# Editing a minibinder against a Bacillota thioesterase

A phenylalanine sat on a strand of the target, a predicted thioesterase from Bacillota, offering its aromatic ring to a binding partner. The same site held a second phenylalanine on the last helix and a loop bearing arginine and lysine.

Target sequence: MDFNITPGLKFQTENIVEHKDTAAAIGSGFVEVLSTPMMIANMEGTCAACVKDYLPEGFSTVGTHVNVSHKAAVNLGESYKTECELIEVDRKKLVFKVRTFVDEKTIGEGTHDRFIIDVSKFMSK

The starting minibinder, 64 residues long: GDYGIEEMPDSMPPLLFFRLVRYIWREGEDPEVILRALRKLMAKNPGDPELQRMARELMEEVRQ

Modelled complex:
């Protein structure tokens, strides 16, 4: 199966830190800042969205690796952006650069791997 | 192999890896690649009898 997906694809999302996204809310800390798990969740979502429209109906991706650093805090109520770039396509494996940032400041960055799957075949027994 | 099973990270949850291996088998991967992946999965998870059973069942399917 050939997909029309090539390195160089980019996508960006924007979010505001809500209480549900904070370290305090998820029990990973006691401060009202963007939690590491939610930063990563948004990075994964940005990568999935990056390739969504290039996949045939019934196809999606699953996350297989996350290698990121969380470098700075974002307070409850602050806006932040997440960007990705597809940097490698190897058969059905996709590798993305990911970065979460506020203006010029990097909040977190690294790489994320996803694998293209036919959803019904992947979920079948 | 044609699907990069051998390059998957060791940190991947065992059940997710199993489902991905089974998916790749059904997509037409070389049976020897699949069998090596399943043996590796079993070796890394000796204390998981359900995973052992699932892997052995798939290995039998692959060998047919």

The binder's opening loop met target Arg91 and Lys92, its first helix reached target Thr64 and His65, and its second helix lay across target Phe115 and Phe122. A script made each variant by editing the parent, the best binder design so far. All structures and outcomes here were computed by a predictive model, not measured.

## Glu7Asp

Glu7Asp was predicted to be neutral, so the parent stayed. In the first helix, Glu7 had formed a salt bridge with target Arg91 while sitting near the like-charged target Asp90. The shorter aspartate kept neither contact, perhaps giving up an attraction and a repulsion that roughly cancelled.

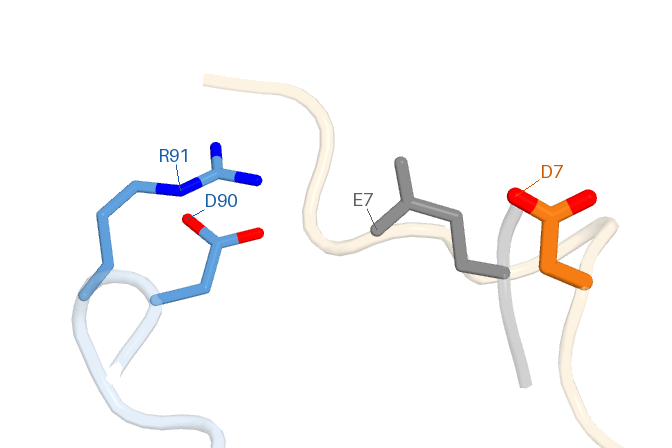
Glu7Asp, with the old side chain in gray, the new one in orange, and target Asp90 and Arg91 in blue. Throughout, dashed lines are the polar contacts of just the one model drawn; the text counts only contacts that most of the models share.

## Asp2Ala, Ser11Thr and Tyr23Arg

Together, Asp2Ala, Ser11Thr and Tyr23Arg came out behind in the prediction, with no reliable placement on the target. The second helix's Tyr23 had nestled among target Phe115, Ile117, Asp118, Lys121 and Phe122. Arginine may have suited that partly greasy, lysine-flanked patch poorly, though the other edits could have contributed.

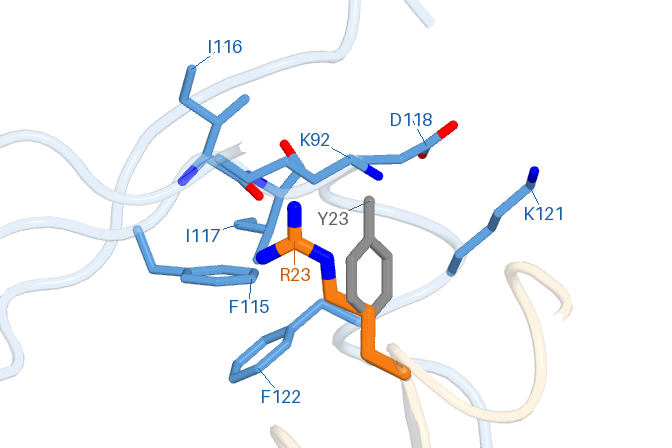
Tyr23Arg overlaid on the parent's pose, with target Phe115, Ile117, Lys121 and Phe122.

## Gly1Ser and Arg19Tyr

Gly1Ser with Arg19Tyr left the prediction about level and was not kept. Ser1 preserved the backbone hydrogen bond to target Arg91. Tyr19 still leaned on target Phe122 but lost arginine's hydrogen bond to its backbone, suggesting that bond was dispensable here.

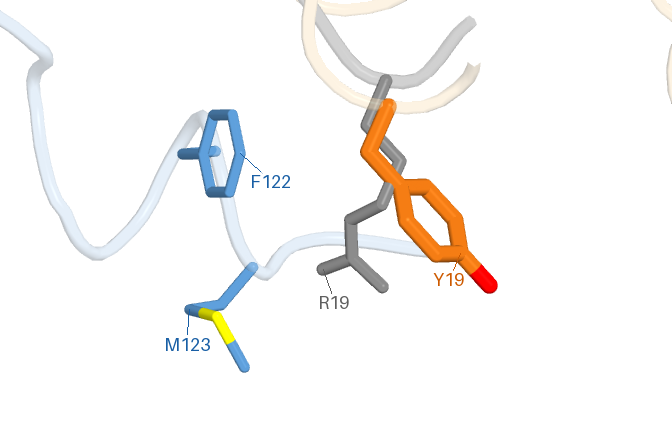
Arg19Tyr beside target Phe122 and Met123.

## Arg19Lys and Glu27Trp

The variant carrying Arg19Lys and Glu27Trp was a poorer predicted binder, and its position was uncertain. Glu27, on the second helix, had formed salt bridges with target Lys92 and Lys121. Uncharged tryptophan could not replace them, a plausible cause that this pair did not isolate.

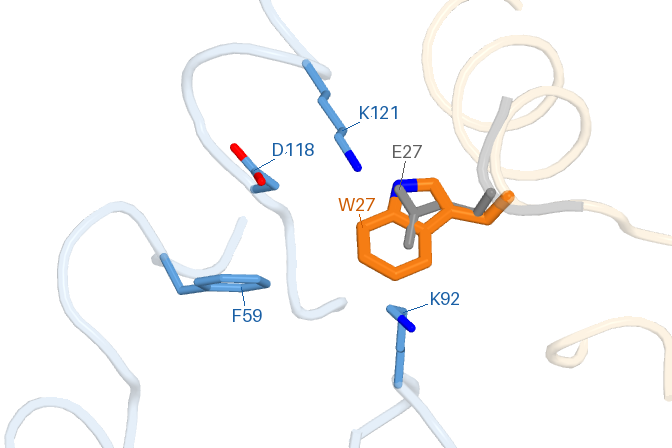
Glu27Trp with target Phe59, Lys92, Asp118 and Lys121.

## Tyr23Asn

On its own, Tyr23Asn was a predicted loss. The model could not settle on a complex. Asparagine can form hydrogen bonds, but it probably lacked the reach and surface that let tyrosine both bond to the backbone of target Asp118 and cover target Ile117 and Phe122.

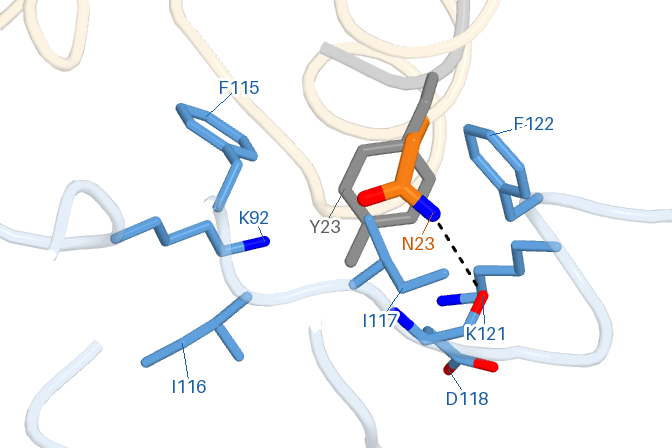
Tyr23Asn among target Ile117, Asp118 and Phe122.

## Tyr23His

Tyr23His was predicted to be harmful, again leaving the binder's placement in doubt. An aromatic ring alone was apparently not enough: histidine, being smaller and more polar, may have fitted less well between target Ile117, Lys121 and Phe122.

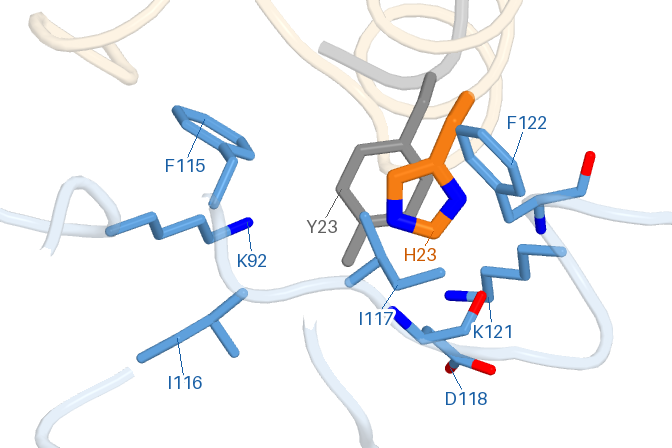
Tyr23His near target Ile117, Lys121 and Phe122.

## Leu20Tyr and Arg22Gln

Pairing Leu20Tyr with Arg22Gln was predicted to be deleterious, and no trustworthy complex emerged. Leu20 had rested against target Phe115 and Phe122, while Arg22 had hydrogen-bonded to the backbone of target Ser124 and lain against Lys125. Burying a hydroxyl, losing arginine's reach, or both could have been responsible.

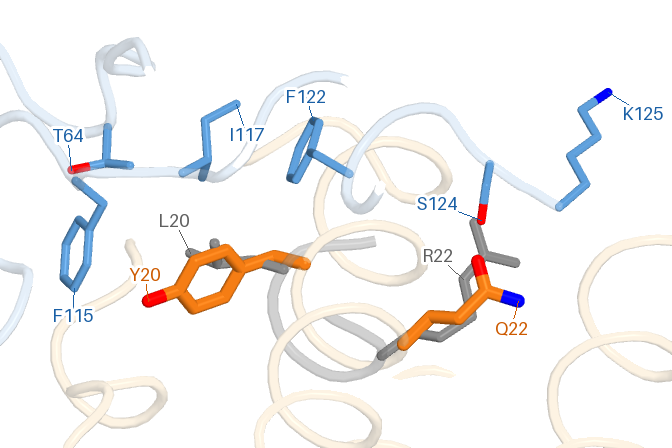
Leu20Tyr and Arg22Gln with target Phe115, Phe122, Ser124 and Lys125.

## Pro9Gln, Leu20Phe and Arg26Thr

Pro9Gln, Leu20Phe and Arg26Thr were predicted to be harmless as a set, and the parent remained. Gln9 lost proline's contact with target His65, and Phe20 touched target Phe115 but not Phe122. Thr26 traded hydrogen bonds with the target's tail for bonds to its Lys121, while binder Tyr3 gained contacts with target Lys93 and Phe115. These shifts may have balanced out.

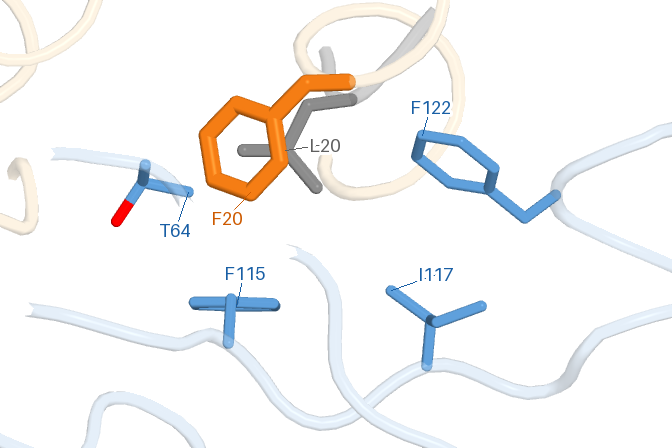
Leu20Phe beside target Phe115 and Phe122.

## Asp2Pro, Glu7Ile and Arg26Met

Combining Asp2Pro, Glu7Ile and Arg26Met made little predicted difference, and the edits were dropped. Pro2 retained the backbone hydrogen bond to target Arg91, Ile7 only grazed target Lys93, and Met26 lay against target Lys121. Neither Glu7's salt bridge nor Arg26's hydrogen bonds seemed essential.

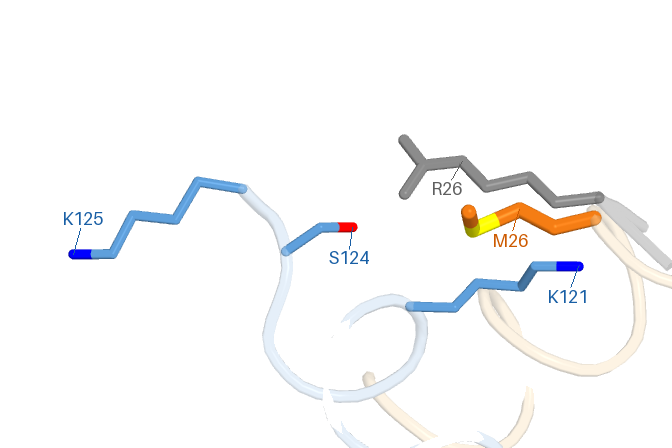
Arg26Met with target Lys121, Ser124 and Lys125.

## Gly1Ser, Ser11Ala and Ile24Leu

With Gly1Ser, Ser11Ala and Ile24Leu, the variant came out ahead in the prediction and became the parent. Ser1 added hydrogen bonds to target Asp90 and Arg91, Ala11 settled against target His65, and Leu24 kept isoleucine's contact with target Phe115. Binder Tyr3 also engaged target Lys93 and Phe115, while binder Tyr23 lost touch with that ring. No single edit could take the credit, and Gly1Ser had already appeared in a neutral pair.

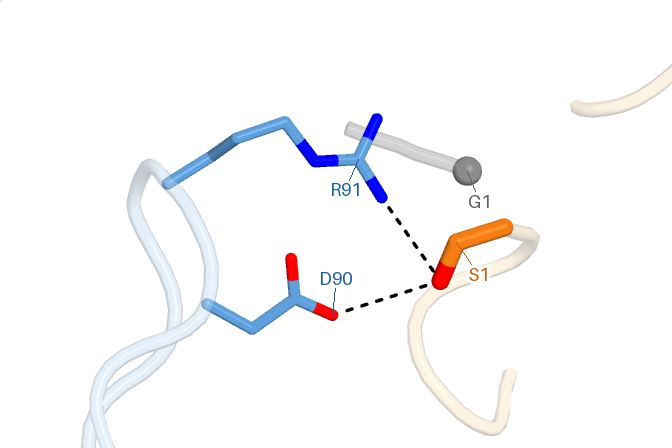
Gly1Ser near target Asp90 and Arg91, with the old binder overlaid on the new pose.

## Arg19Val, Leu20Lys and Tyr23Lys

Arg19Val, Leu20Lys and Tyr23Lys brought a large predicted loss, with no dependable bound arrangement. The replaced residues had all touched target Phe122. The lysines probably put charge where the target's hydrophobic patch needed a nonpolar cover.

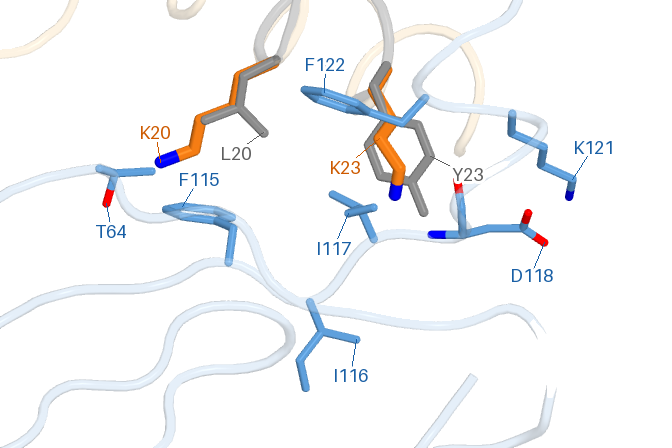
Tyr23Lys and Leu20Lys overlaid on the parent's pose, with target Phe115, Ile117 and Phe122.

## Ala11Ser and Leu24Asn

Ala11Ser plus Leu24Asn gave a far poorer predicted binder that the model could not place securely. Ala11 had touched target His65, and Leu24 target Phe115. Since serine had been accommodated at position 11 in the starting design, the likelier cause was a polar amide facing the phenylalanine ring.

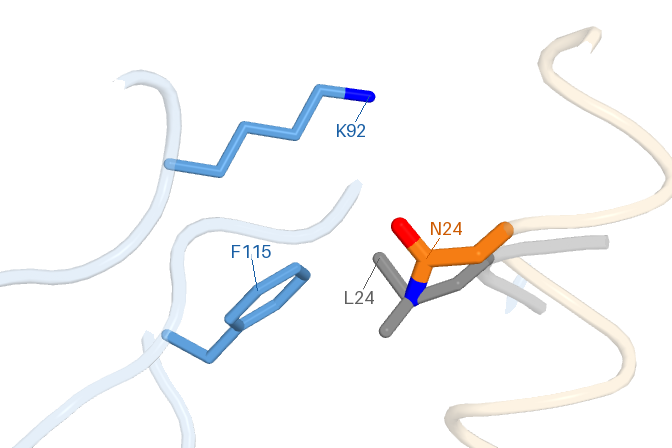
Leu24Asn beside target Lys92 and Phe115.

## Arg22Trp and Tyr23Met

Arg22Trp and Tyr23Met together fell far behind in the prediction, and the docking was uncertain. Methionine is hydrophobic but has neither tyrosine's ring nor a hydroxyl to offer the backbone of target Asp118. Tryptophan may also have sacrificed Arg22's hydrogen bond to the backbone of target Ser124.

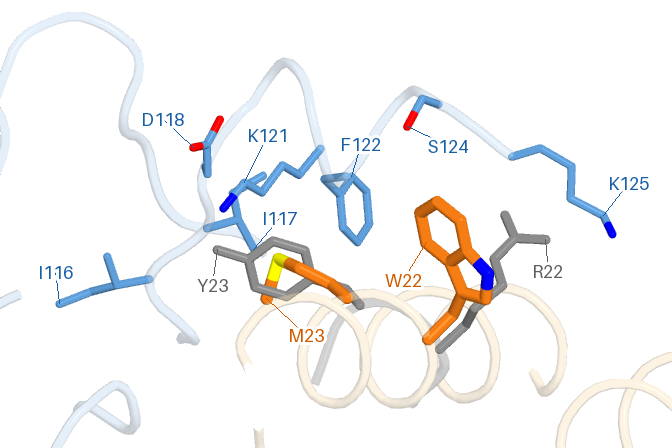
Tyr23Met and Arg22Trp with target Asp118, Phe122 and Ser124.

## Asp2Glu and Tyr23Ser

Asp2Glu with Tyr23Ser was predicted to be harmful and yielded no convincing complex. Asp2 had no lasting target contact in this parent, so suspicion fell on position 23. Serine kept a hydroxyl but presumably left the space beside target Ile117 and Phe122 unfilled.

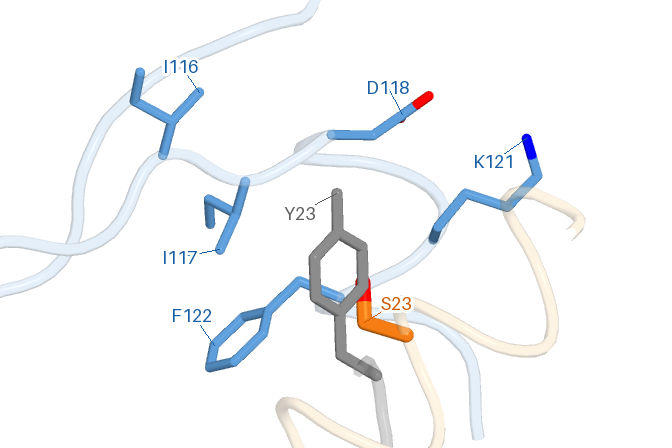
Tyr23Ser among target Ile117, Asp118 and Phe122.

## Pro9Ala

Pro9Ala was a predicted gain and was carried forward. Neither proline nor alanine held a steady target contact here, but binder Met8 gained packing against target Thr64, and binder Arg26 regained a hydrogen bond to target Ser124. The effect looked indirect, perhaps because alanine favored a more regular first helix.

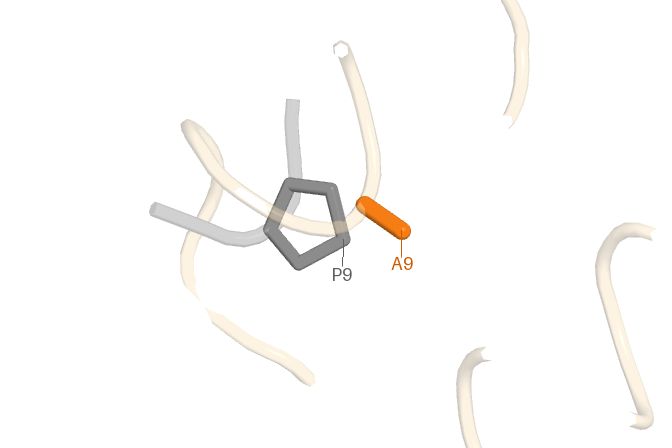
Pro9Ala, with no target residue near enough to be drawn.

## Ala11Ser and Glu60Ala

Ala11Ser and Glu60Ala were jointly predicted to be beneficial, making this variant the parent. Ser11 stayed against target His65 and added a hydrogen bond to the backbone of target Thr64, which the starting design's serine had not made. Binder Met8 also reached target Lys93, while binder Ser1 lost its bond to target Asp90. Position 60, in the fourth helix, had no stable target contact either way, but a contribution from it could not be excluded.

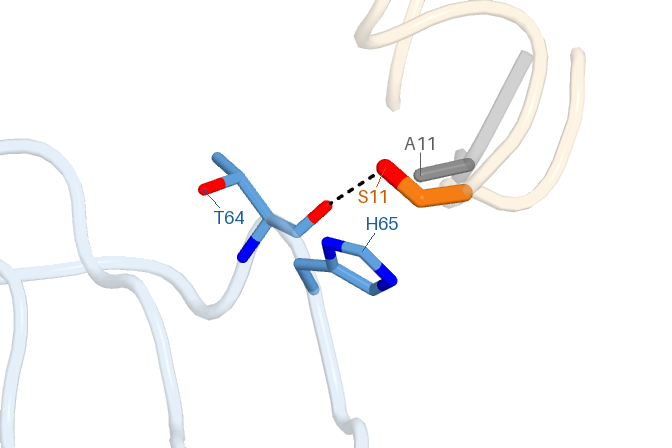
Ala11Ser beside target Thr64 and His65.

## Ser11Glu

Ser11Glu produced a large predicted loss. Glutamate still touched target His65, but it gave up the bond to the backbone of target Thr64 and brought negative charge near target Asp113. Binder Glu27 also lost its salt bridge to target Lys92. Because alanine had been tolerated without that hydrogen bond, repulsion or bulk probably mattered more.

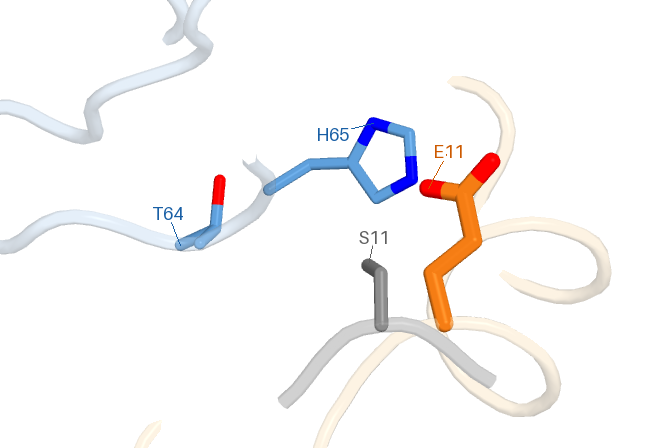
Ser11Glu beside target Thr64 and His65.

## Met8Thr, Leu20Ser and Leu24Phe

Met8Thr, Leu20Ser and Leu24Phe were predicted to be strongly deleterious, leaving the binding geometry unresolved. Each replaced residue had pressed against target Phe115. Smaller polar side chains at 8 and 20 and a bulkier one at 24 probably disrupted the fit around that ring, though their effects could not be separated.

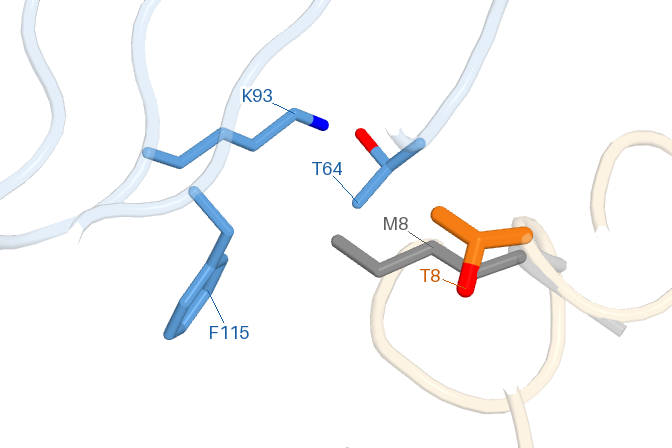
Met8Thr overlaid on the parent's pose, with target Thor64, Lys93 and Phe115.

## What this target wants from a binder

The best design carried Gly1Ser, Pro9Ala, Ile24Leu and Glu60Ala, with position 11 back at serine. It was a far better predicted binder than the start, and its interface was modelled with confidence.

Final sequence: SDYGIEEMADSMPPLLFFRLVRYLWREGEDPEVILRALRKLMAKNPGDPELQRMARELMAEVRQ

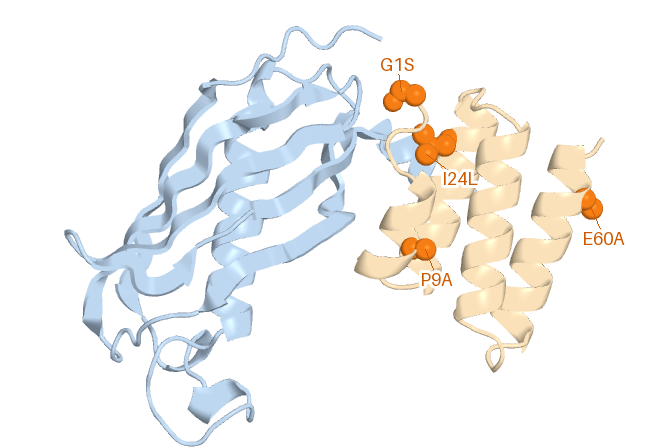
The final complex, with the target in pale blue, the binder in pale orange and side chains that differ from the start as orange spheres.

The predictions favored a hydrophobic cover for the target's phenylalanines, with binder Met8, Leu20 and Leu24 around target Phe115, and binder Leu16, Leu20 and Tyr23 against target Phe122. Tyrosine at 23 was the clearest preference, combining broad packing with a hydrogen bond to the target backbone. Every variant that replaced it fell behind, including the single edits to asparagine and histidine.

Around that core, the predictions favored a small residue at binder position 11 and alanine over proline at 9. Glutamate at 27, facing target Lys92 and Lys121, also seemed preferred, on the evidence of one paired edit. Binder Ser1 and Tyr3 held the region around target Arg91, while binder positions 2, 7, 19 and 26 accepted some substitutions.

The predictions argued against glutamate at 11, near target Asp113. Less directly, since those edits came in combinations, they also argued against polar or charged side chains at 20 and 24.